# Mutating a nanobody against a Sporosarcina STAS domain protein

The target was a STAS domain-containing protein from Sporosarcina.

Target sequence: MAGIEILDNGILIVTLRGELDNHQANQIRTHISTSIFTGQVRAIIWNLEGLGFMDSAGIGLILGRMRDLVPSNGETLILNPTPTMEKIFNFSGLGSTIRHCTVDKAIGEIGGVLHEQ

Starting nanobody: QVQLQESGGGLVQAGGSLRLSCAASGNINSSIIIGWYRQAPGKEREFVAGILGGNTNSADSVKGRFTISRDNAKNTVYLQMNSLKPEDTAVYYCAAYDIRTDREYWGQGTQVTVSS

The predicted pose of the binder on its target:
Amino acid sequence: MAGIEILDNGILIVTLRGELDNHQANQIRTHISTSIFTGQVRAIIWNLEGLGFMDSAGIGLILGRMRDLVPSNGETLILNPTPTMEKIFNFSGLGSTIRHCTVDKAIGEIGGVLHEQ
Amino acid sequence: QVQLQESGGGLVQAGGSLRLSCAASGNINSSIIIGWYRQAPGKEREFVAGILGGNTNSADSVKGRFTISRDNAKNTVYLQMNSLKPEDTAVYYCAAYDIRTDREYWGQGTQVTVSS
Repeated sequence: MAGIEILDNGILIVTLRGELDNHQANQIRTHISTSIFTGQVRAIIWNLEGLGFMDSAGIGLILGRMRDLVPSNGETLILNPTPTMEKIFNFSGLGSTIRHCTVDKAIGEIGGVLHEQ
Repeated sequence: QVQLQESGGGLVQAGGSLRLSCAASGNINSSIIIGWYRQAPGKEREFVAGILGGNTNSADSVKGRFTISRDNAKNTVYLQMNSLKPEDTAVYYCAAYDIRTDREYWGQGTQVTVSS
């Protein structure tokens, strides 16, 4: 089951584990889209560290939410994909969103805090 | 196995349009990403547009001008290129990545030249 957490600053953290199938992707899509439309979400961090498999439904989930964020100039980061998944993202044009870092570091990159000292 | 053959390249004036085709041999299914990449002289190869199942994406530099589409009956992926600029001059490659087998397939490329 995916973990979904919305931080006070509007960063949505989606943690995917194991295998992402069509049913799970659709449930996550509906939940996240609602949060975006209500103005709660400014950025999405996709934490893929524990994810072993993803198909076209998973790519569509990420691309669709990335597009949902465009009106608000929202940001998307994809964390710690496996090498195979990294190829999928690169071939889909998402390579610039990939980070190999902790969730906390990714939050810092997005959070808009100019000085973290 | 997948074999890819590009066609439709050529010389076109700035502001013009061109349609590239990528004919695939073999079975193209929802686990295969097909895309277009380009390489201008002296530059690195860059992503242009891709399609996986019903999902498409394109590079920011071509958004609104280039459209990728697929004809499943003909096993062919198209790149419709509108409002062409001299900066679009490059060799355009069709490429496929099979998620299930972790294999990449590349066409030989087709030259697109946009004159001012």

Residues are numbered sequentially along each chain, without an antibody numbering scheme. All structures and effects described here are computed predictions, untested in the laboratory.

The starting nanobody sat against a largely helical surface. Its Ile33 in CDR1, Tyr97 and Glu104 in CDR3, and framework Tyr37 and Trp106 surrounded target Phe91. CDR3 also met target Lys87 and Ile88, while framework Phe47 lay against target Ser92 and Gly93. CDR2 ran along the target stretch from Ser56 to Arg67.

## Ser30→Pro and Ile33→Ser

In CDR1, Ser30 grazed target Ser56, and Ile33 packed against target Ile88 and Phe91. The double mutant underperformed the starting design in silico. It could not be placed reliably on the target, so its contacts are unknown. Serine may have given up useful hydrophobic surface, or proline may have constrained the loop.

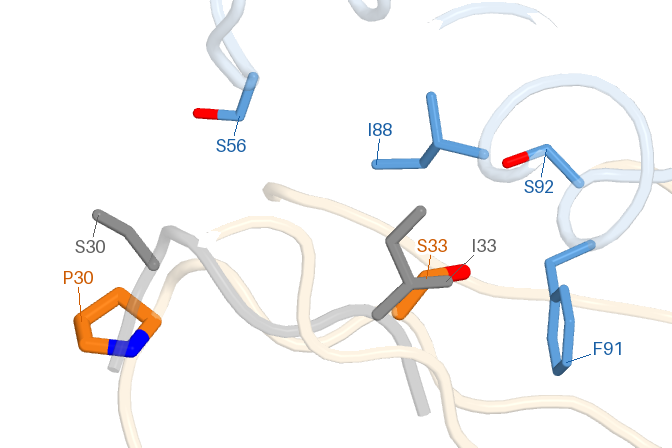
Ser30→Pro and Ile33→Ser near target Ser56, Ile88 and Phe91, with old side chains gray, new ones orange and target residues blue. Here and below, any dashes link polar atoms that lie close in one sampled model; only those that persist from model to model count as bonds in the text.

## Ile33→Tyr

Ile33, resting on target Ile88 and Phe91, was exchanged for a large aromatic residue. The modelled interaction got weaker, and the starting design stayed.

Tyr33 touched target Phe91 and Ser92 and hydrogen-bonded to the latter's backbone, while binder Ala95 also reached Phe91. However, binder Tyr97 lost contact with target Lys87, and Asn55 lost its hydrogen bond to target Ser56. Two tyrosines may have crowded this patch.

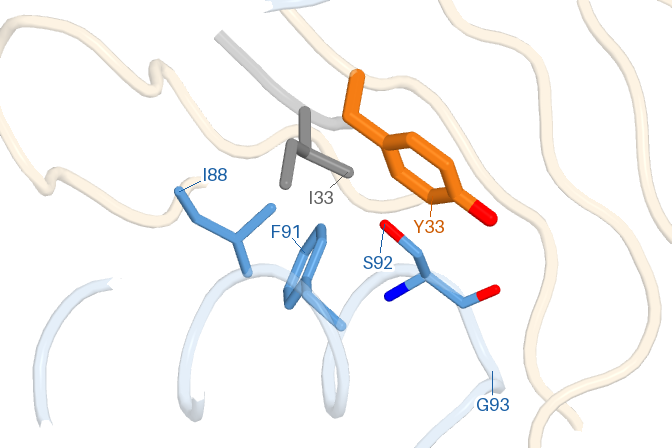
Ile33→Tyr beside target Ile88, Phe91 and Ser92.

## Ile33→Thr and Asn57→Lys

Ile33 contacted target Ile88 and Phe91, while Asn57 in CDR2 touched target Leu63 and hydrogen-bonded to the backbone of target Ser92. Replacing both was predicted to be very harmful, and no dependable pose emerged. Threonine offers less nonpolar surface, and lysine is probably too long to reproduce the asparagine's bond; either could have been responsible.

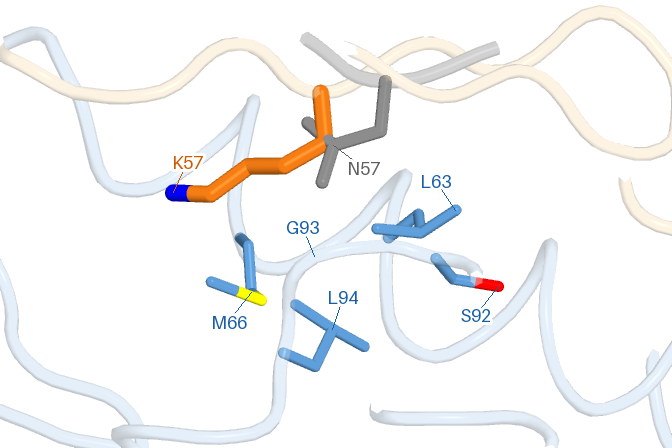
Asn57→Lys near target Leu63, Ser92 and Gly93.

## Asn55→Asp

Asn55 in CDR2 lay against target Gly60 and hydrogen-bonded to the backbone of target Ser56. The mutation was predicted to be harmless but offered no gain, so it was not kept.

The new aspartate touched target Gly60 and Leu63 and formed a salt bridge with target Arg67. That charge pair may simply have offset the lost hydrogen bond.

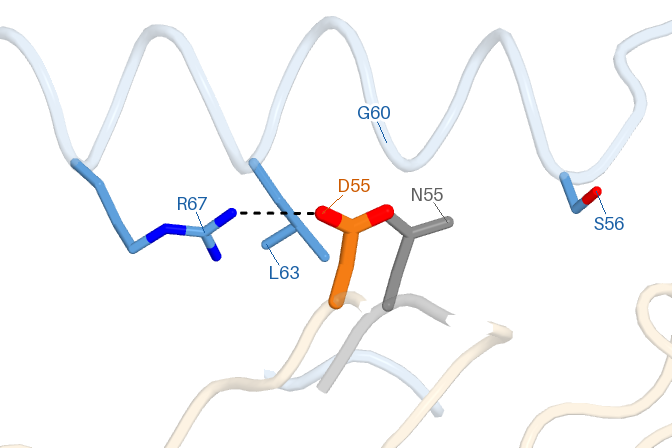
Asn55→Asp among target Ser56, Gly60, Leu63 and Arg67.

## Asn55→Leu, Thr56→Leu and Ile99→Leu

Asn55 met target Ser56 and Gly60, the Thr56 backbone bonded to target Arg67, and Ile99 in CDR3 touched target Ile88. This mutant underperformed the starting design in silico.

Leu55 stayed on target Gly60 but lacked the hydrogen bond, whereas Leu56 kept its backbone bond. Leu99 touched target Ser56 and Ile88. Elsewhere, binder Ala95 gained target Phe91 and Ile33 lost target Ile88. The added hydrocarbon apparently did not repay the losses, though no single mutation can be blamed.

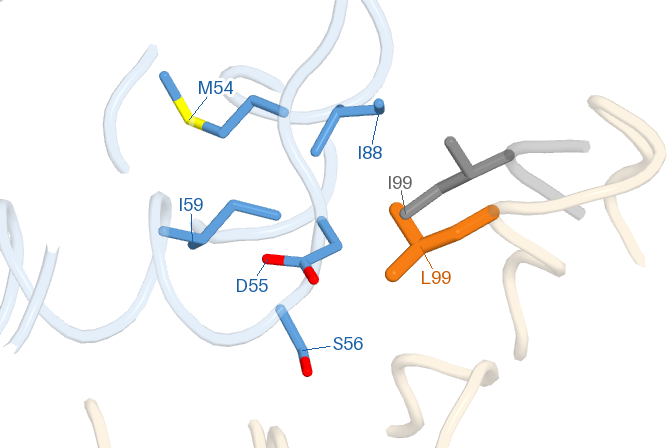
Ile99→Leu near target Ser56, Ile59 and Ile88.

## Ile33→Leu, Leu52→Lys and Tyr97→Glu

Ile33 and Tyr97 shared target Ile88 and Phe91, with Tyr97 also reaching target Lys87. Leu52 in CDR2 covered target Ser56 and Ile59. The modelled interaction became far weaker, with no reliable placement. Putting two charges against largely nonpolar surface is a plausible cause, since charged groups are costly to remove from water.

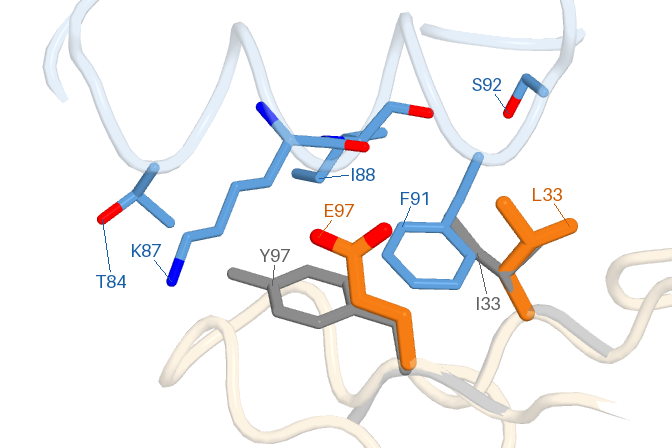
Tyr97→Glu and Ile33→Leu, overlaid on the earlier design's pose, near target Lys87, Ile88 and Phe91.

## Ile33→Phe, Asn55→Gly and Tyr97→Asn

Ile33 and Tyr97 both helped cover target Ile88 and Phe91, and Asn55 bonded to target Ser56. In silico, the mutant underperformed by a wide margin, leaving the starting design as the best design so far. Its pose was too uncertain to interpret, although polar Asn97 may have suited the hydrophobic patch poorly and glycine may have loosened CDR2.

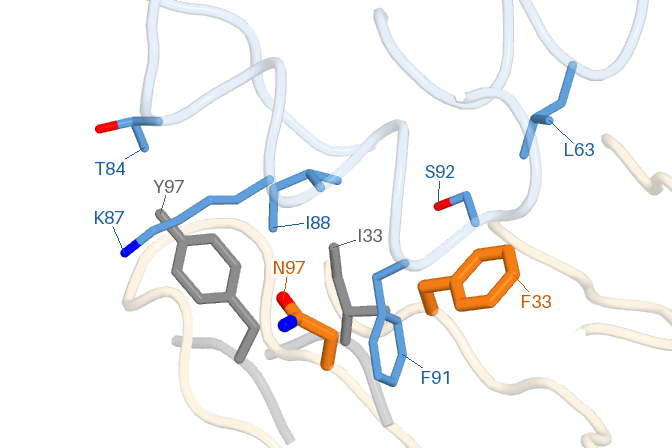
Ile33→Phe and Tyr97→Asn around target Lys87, Ile88 and Phe91.

## Tyr97→Leu and Asp102→Gln

In CDR3, Tyr97 lay across target Lys87, Ile88 and Phe91, and Asp102 formed a salt bridge with that lysine. The modelled interaction got stronger, and this mutant became the best design so far.

Leu97 retained target Ile88 and Phe91, while Gln102 touched target Thr84 and used its backbone to hydrogen-bond to Lys87. Binder Asn55, Ala95 and Ile99 gained contacts with target Leu63, Phe91 and Ser56, respectively. Binder Ile33 left target Ile88, and the hydrogen bonds from binder Asn55 and Thr56 disappeared. A smaller but still hydrophobic residue at 97 may have let the interface resettle, though the two mutations were not separated.

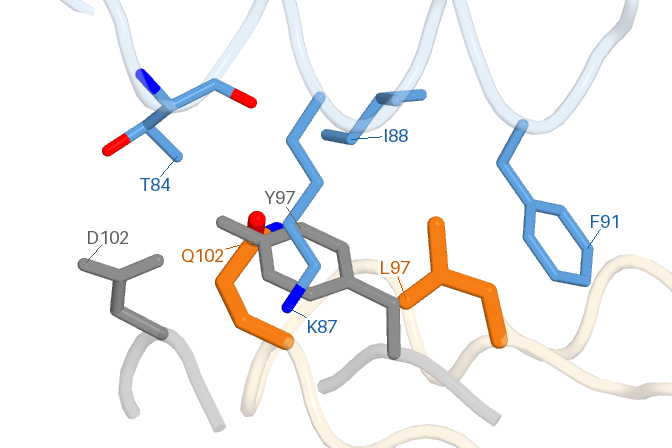
Tyr97→Leu and Asp102→Gln beside target Thr84, Lys87, Ile88 and Phe91.

## Ile99→Phe

Ile99 now spanned target Ser56 and Ile88. Phenylalanine here was predicted to be harmful and was dropped. The ring kept both partners and added target Asp55, so the contacts do not explain the decline.

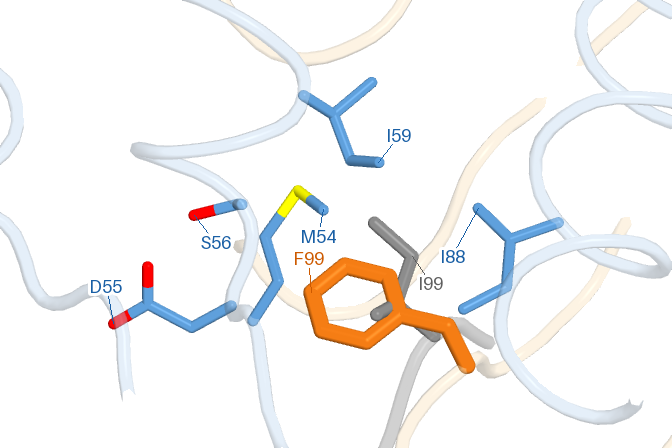
Ile99→Phe near target Asp55, Ser56 and Ile88.

## Asn57→Asp, Ile99→Phe and Glu104→Arg

Asn57 met target Leu63 and Ser92, Ile99 touched target Ser56 and Ile88, and Glu104 now formed a salt bridge with target Lys87. The modelled interaction got much weaker, and the mutant had no trustworthy pose.

Phe99 had already been unfavorable alone. In addition, an aspartate side chain cannot donate a hydrogen bond as asparagine does, and Arg104 may have repelled the target lysine.

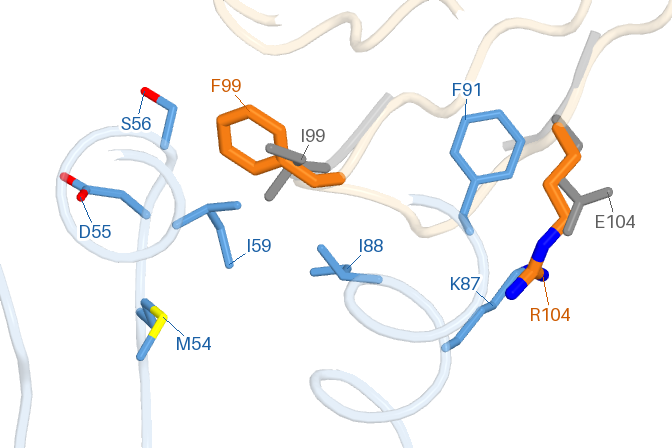
Ile99→Phe and Glu104→Arg, overlaid on the earlier design's pose, near target Ser56, Lys87, Ile88 and Phe91.

## Leu97→Gly

Leu97 pressed against target Ile88 and Phe91. Removing its side chain was predicted to be severely harmful, and the complex could not be modelled with confidence. Glycine probably left a gap over the hydrophobic patch and may also have made CDR3 more flexible.

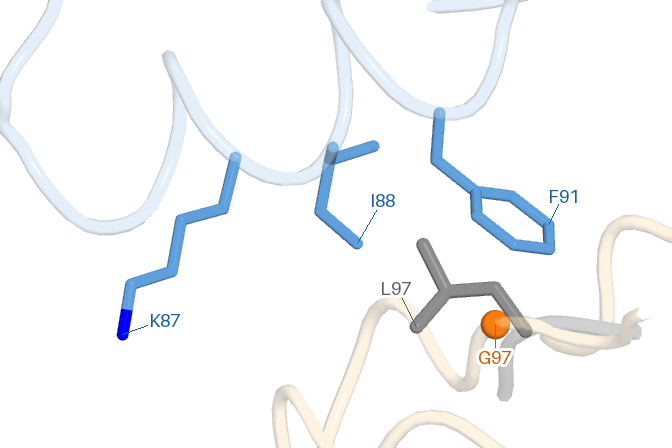
Leu97→Gly beside target Lys87, Ile88 and Phe91.

## Asn57→Arg and Ile99→Leu

Asn57 linked target Leu63 and Ser92, while Ile99 lay on target Ser56 and Ile88. The mutant underperformed the best design so far in silico.

Arg57 left both original partners, bonding instead to the backbone of target Gly93 and touching target Leu94. Leu99 added target Ile59. The long arginine may have overshot a site suited to asparagine, but the leucine could also have contributed.

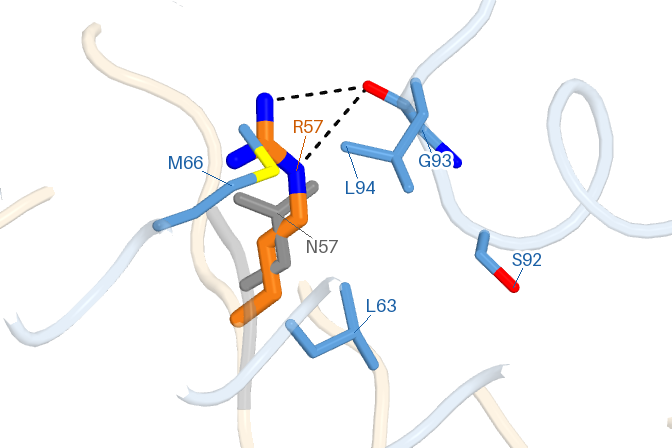
Asn57→Arg near target Leu63, Ser92, Gly93 and Leu94.

## Gln102→Tyr and Glu104→Ala

Both original residues engaged target Lys87, Gln102 through its backbone and Glu104 through packing and a salt bridge. Gln102 also touched target Thr84. The modelled interaction weakened sharply, and neither mutation was kept.

Tyr102 lay against target Thr84 and Ile88, Ala104 made no lasting contact, and binder Ile99 gained target Asp55. Releasing the target lysine at both positions is a likely reason for the loss.

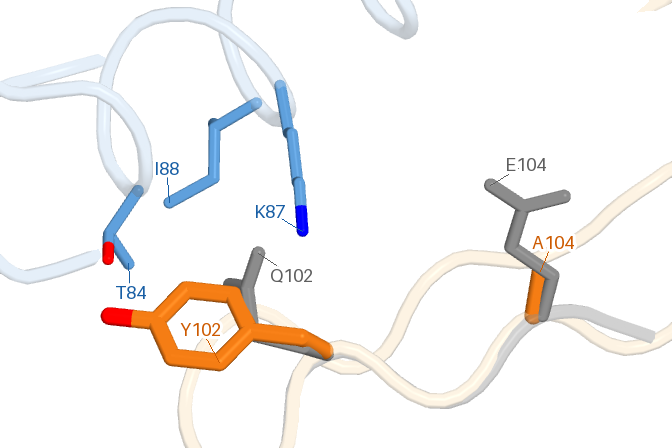
Gln102→Tyr and Glu104→Ala beside target Thr84, Lys87 and Ile88.

## Ile33→Tyr

In the best design so far, Ile33 touched target Phe91. The tyrosine mutant outperformed that design in silico and was carried forward.

As before, Tyr33 contacted target Phe91 and Ser92 and bonded to the Ser92 backbone. Binder Ile99 gained target Ile59, and Glu104 gained target Phe91 while losing its salt bridge. The same mutation had hurt the starting design, which differed only at 97 and 102. Perhaps Leu97 left room that Tyr97 had not: a mutation's value can depend on its neighbors.

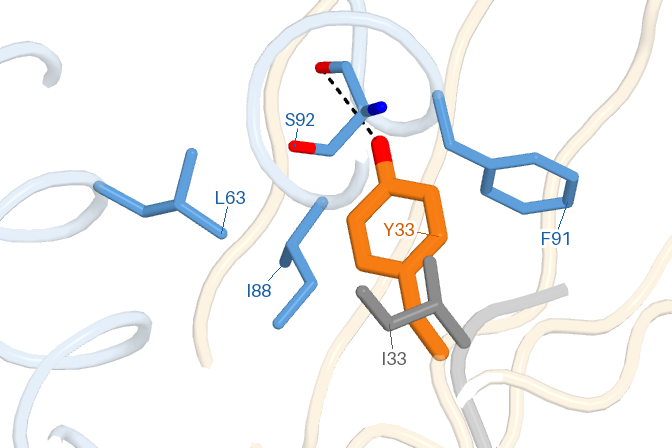
Ile33→Tyr among target Leu63, Ile88, Phe91 and Ser92.

## Tyr33→Arg and Leu52→Thr

Tyr33 engaged target Phe91 and Ser92, and Leu52 covered target Ser56 and Ile59. The pair of mutations was predicted to be very harmful.

Arg33 kept only target Phe91, while Thr52 retained both partners. Polar contacts appeared elsewhere with target Gly60, Arg67 and Lys87, but binder Gln102 and Glu104 lost their packing against target Ile88 and Phe91, respectively. The new polar links probably could not replace the tyrosine's hydrogen bond and the lost hydrophobic bulk.

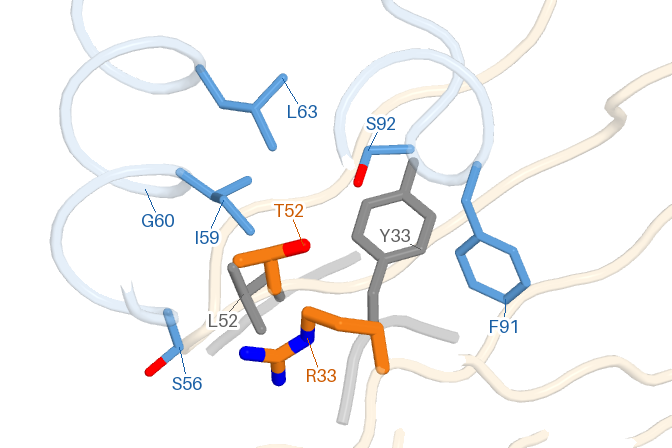
Tyr33→Arg and Leu52→Thr near target Ser56, Ile59, Phe91 and Ser92.

## Ile34→Val

Ile34 in CDR1 had no consistent contact with the target. The modelled interaction was essentially unchanged, and isoleucine was retained. Val34 also stayed clear of the target, which probably explains the tolerance, although binder Ile99 lost touch with target Ile59.

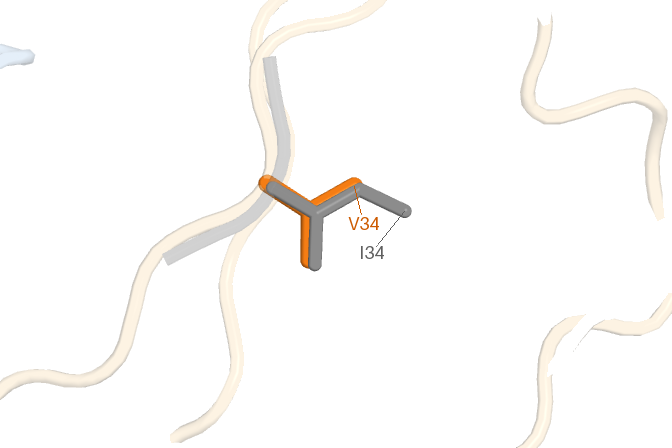
Ile34→Val, with no target residue close enough to be drawn.

## Asn29→Asp, Gly54→Asp and Asn55→Glu

Asn29 in CDR1 and Gly54 in CDR2 had no stable target partners, while Asn55 rested on target Gly60 and Leu63. Together the mutations were predicted to be helpful, and all were kept.

Glu55 preserved that packing and formed a salt bridge with target Arg67. Asp54 just brushed the same arginine, and Asp29 made no steady contact. Negative charge near the arginine probably helped, but Asn55→Asp had earlier made such a bridge without benefit. Glutamate's longer reach, the other acids or the changed background could account for the difference.

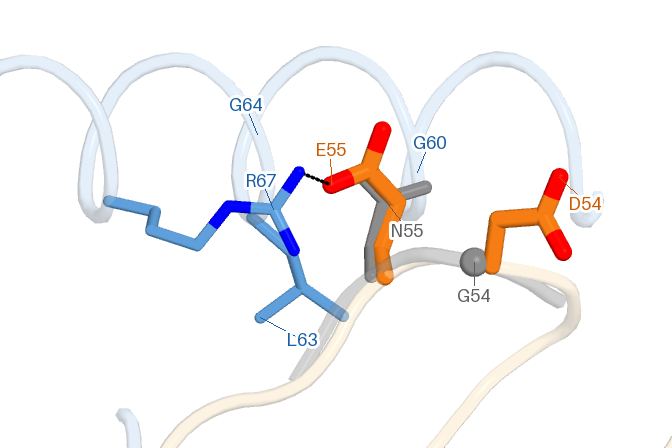
Asn55→Glu and Gly54→Asp near target Gly60, Leu63 and Arg67.

## The final design and what the target wants

The best design overall carried Asn29→Asp, Ile33→Tyr, Gly54→Asp, Asn55→Glu, Tyr97→Leu and Asp102→Gln. It far outperformed the starting nanobody in silico, with a confidently predicted interface.

Final nanobody: QVQLQESGGGLVQAGGSLRLSCAASGNIDSSIYIGWYRQAPGKEREFVAGILGDETNSADSVKGRFTISRDNAKNTVYLQMNSLKPEDTAVYYCAALDIRTQREYWGQGTQVTVSS

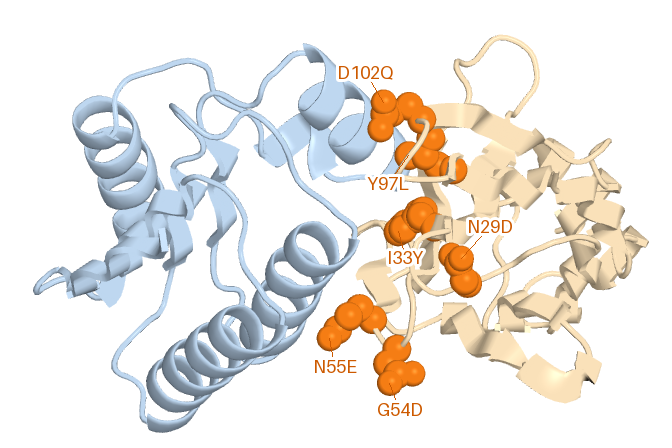
The final complex, with the target pale blue, the binder pale orange and side chains that differ from the start as orange spheres.

The predictions favor a largely hydrophobic enclosure for target Phe91, built from binder Tyr33, Tyr37, Ala95, Leu97 and Trp106, with Phe47 alongside. Leucine suited position 97, and tyrosine helped at 33 only once Leu97 and Gln102 were present. Aliphatic Leu52 and Ile99 extended the binder's coverage over target Ile59 and Ile88.

Around this core, the predictions favor binder Asn57 for its bond to the target Ser92 backbone, an acidic CDR2 facing target Arg67, and Gln102 and Glu104 along the helix bearing target Lys87. They argue against glycine at 97 and phenylalanine at 99. With less certainty, because the mutations came in groups, they also discourage polar or charged residues at 52 and 97, small polar residues or arginine at 33, charges at 57, and removing the glutamate at 104.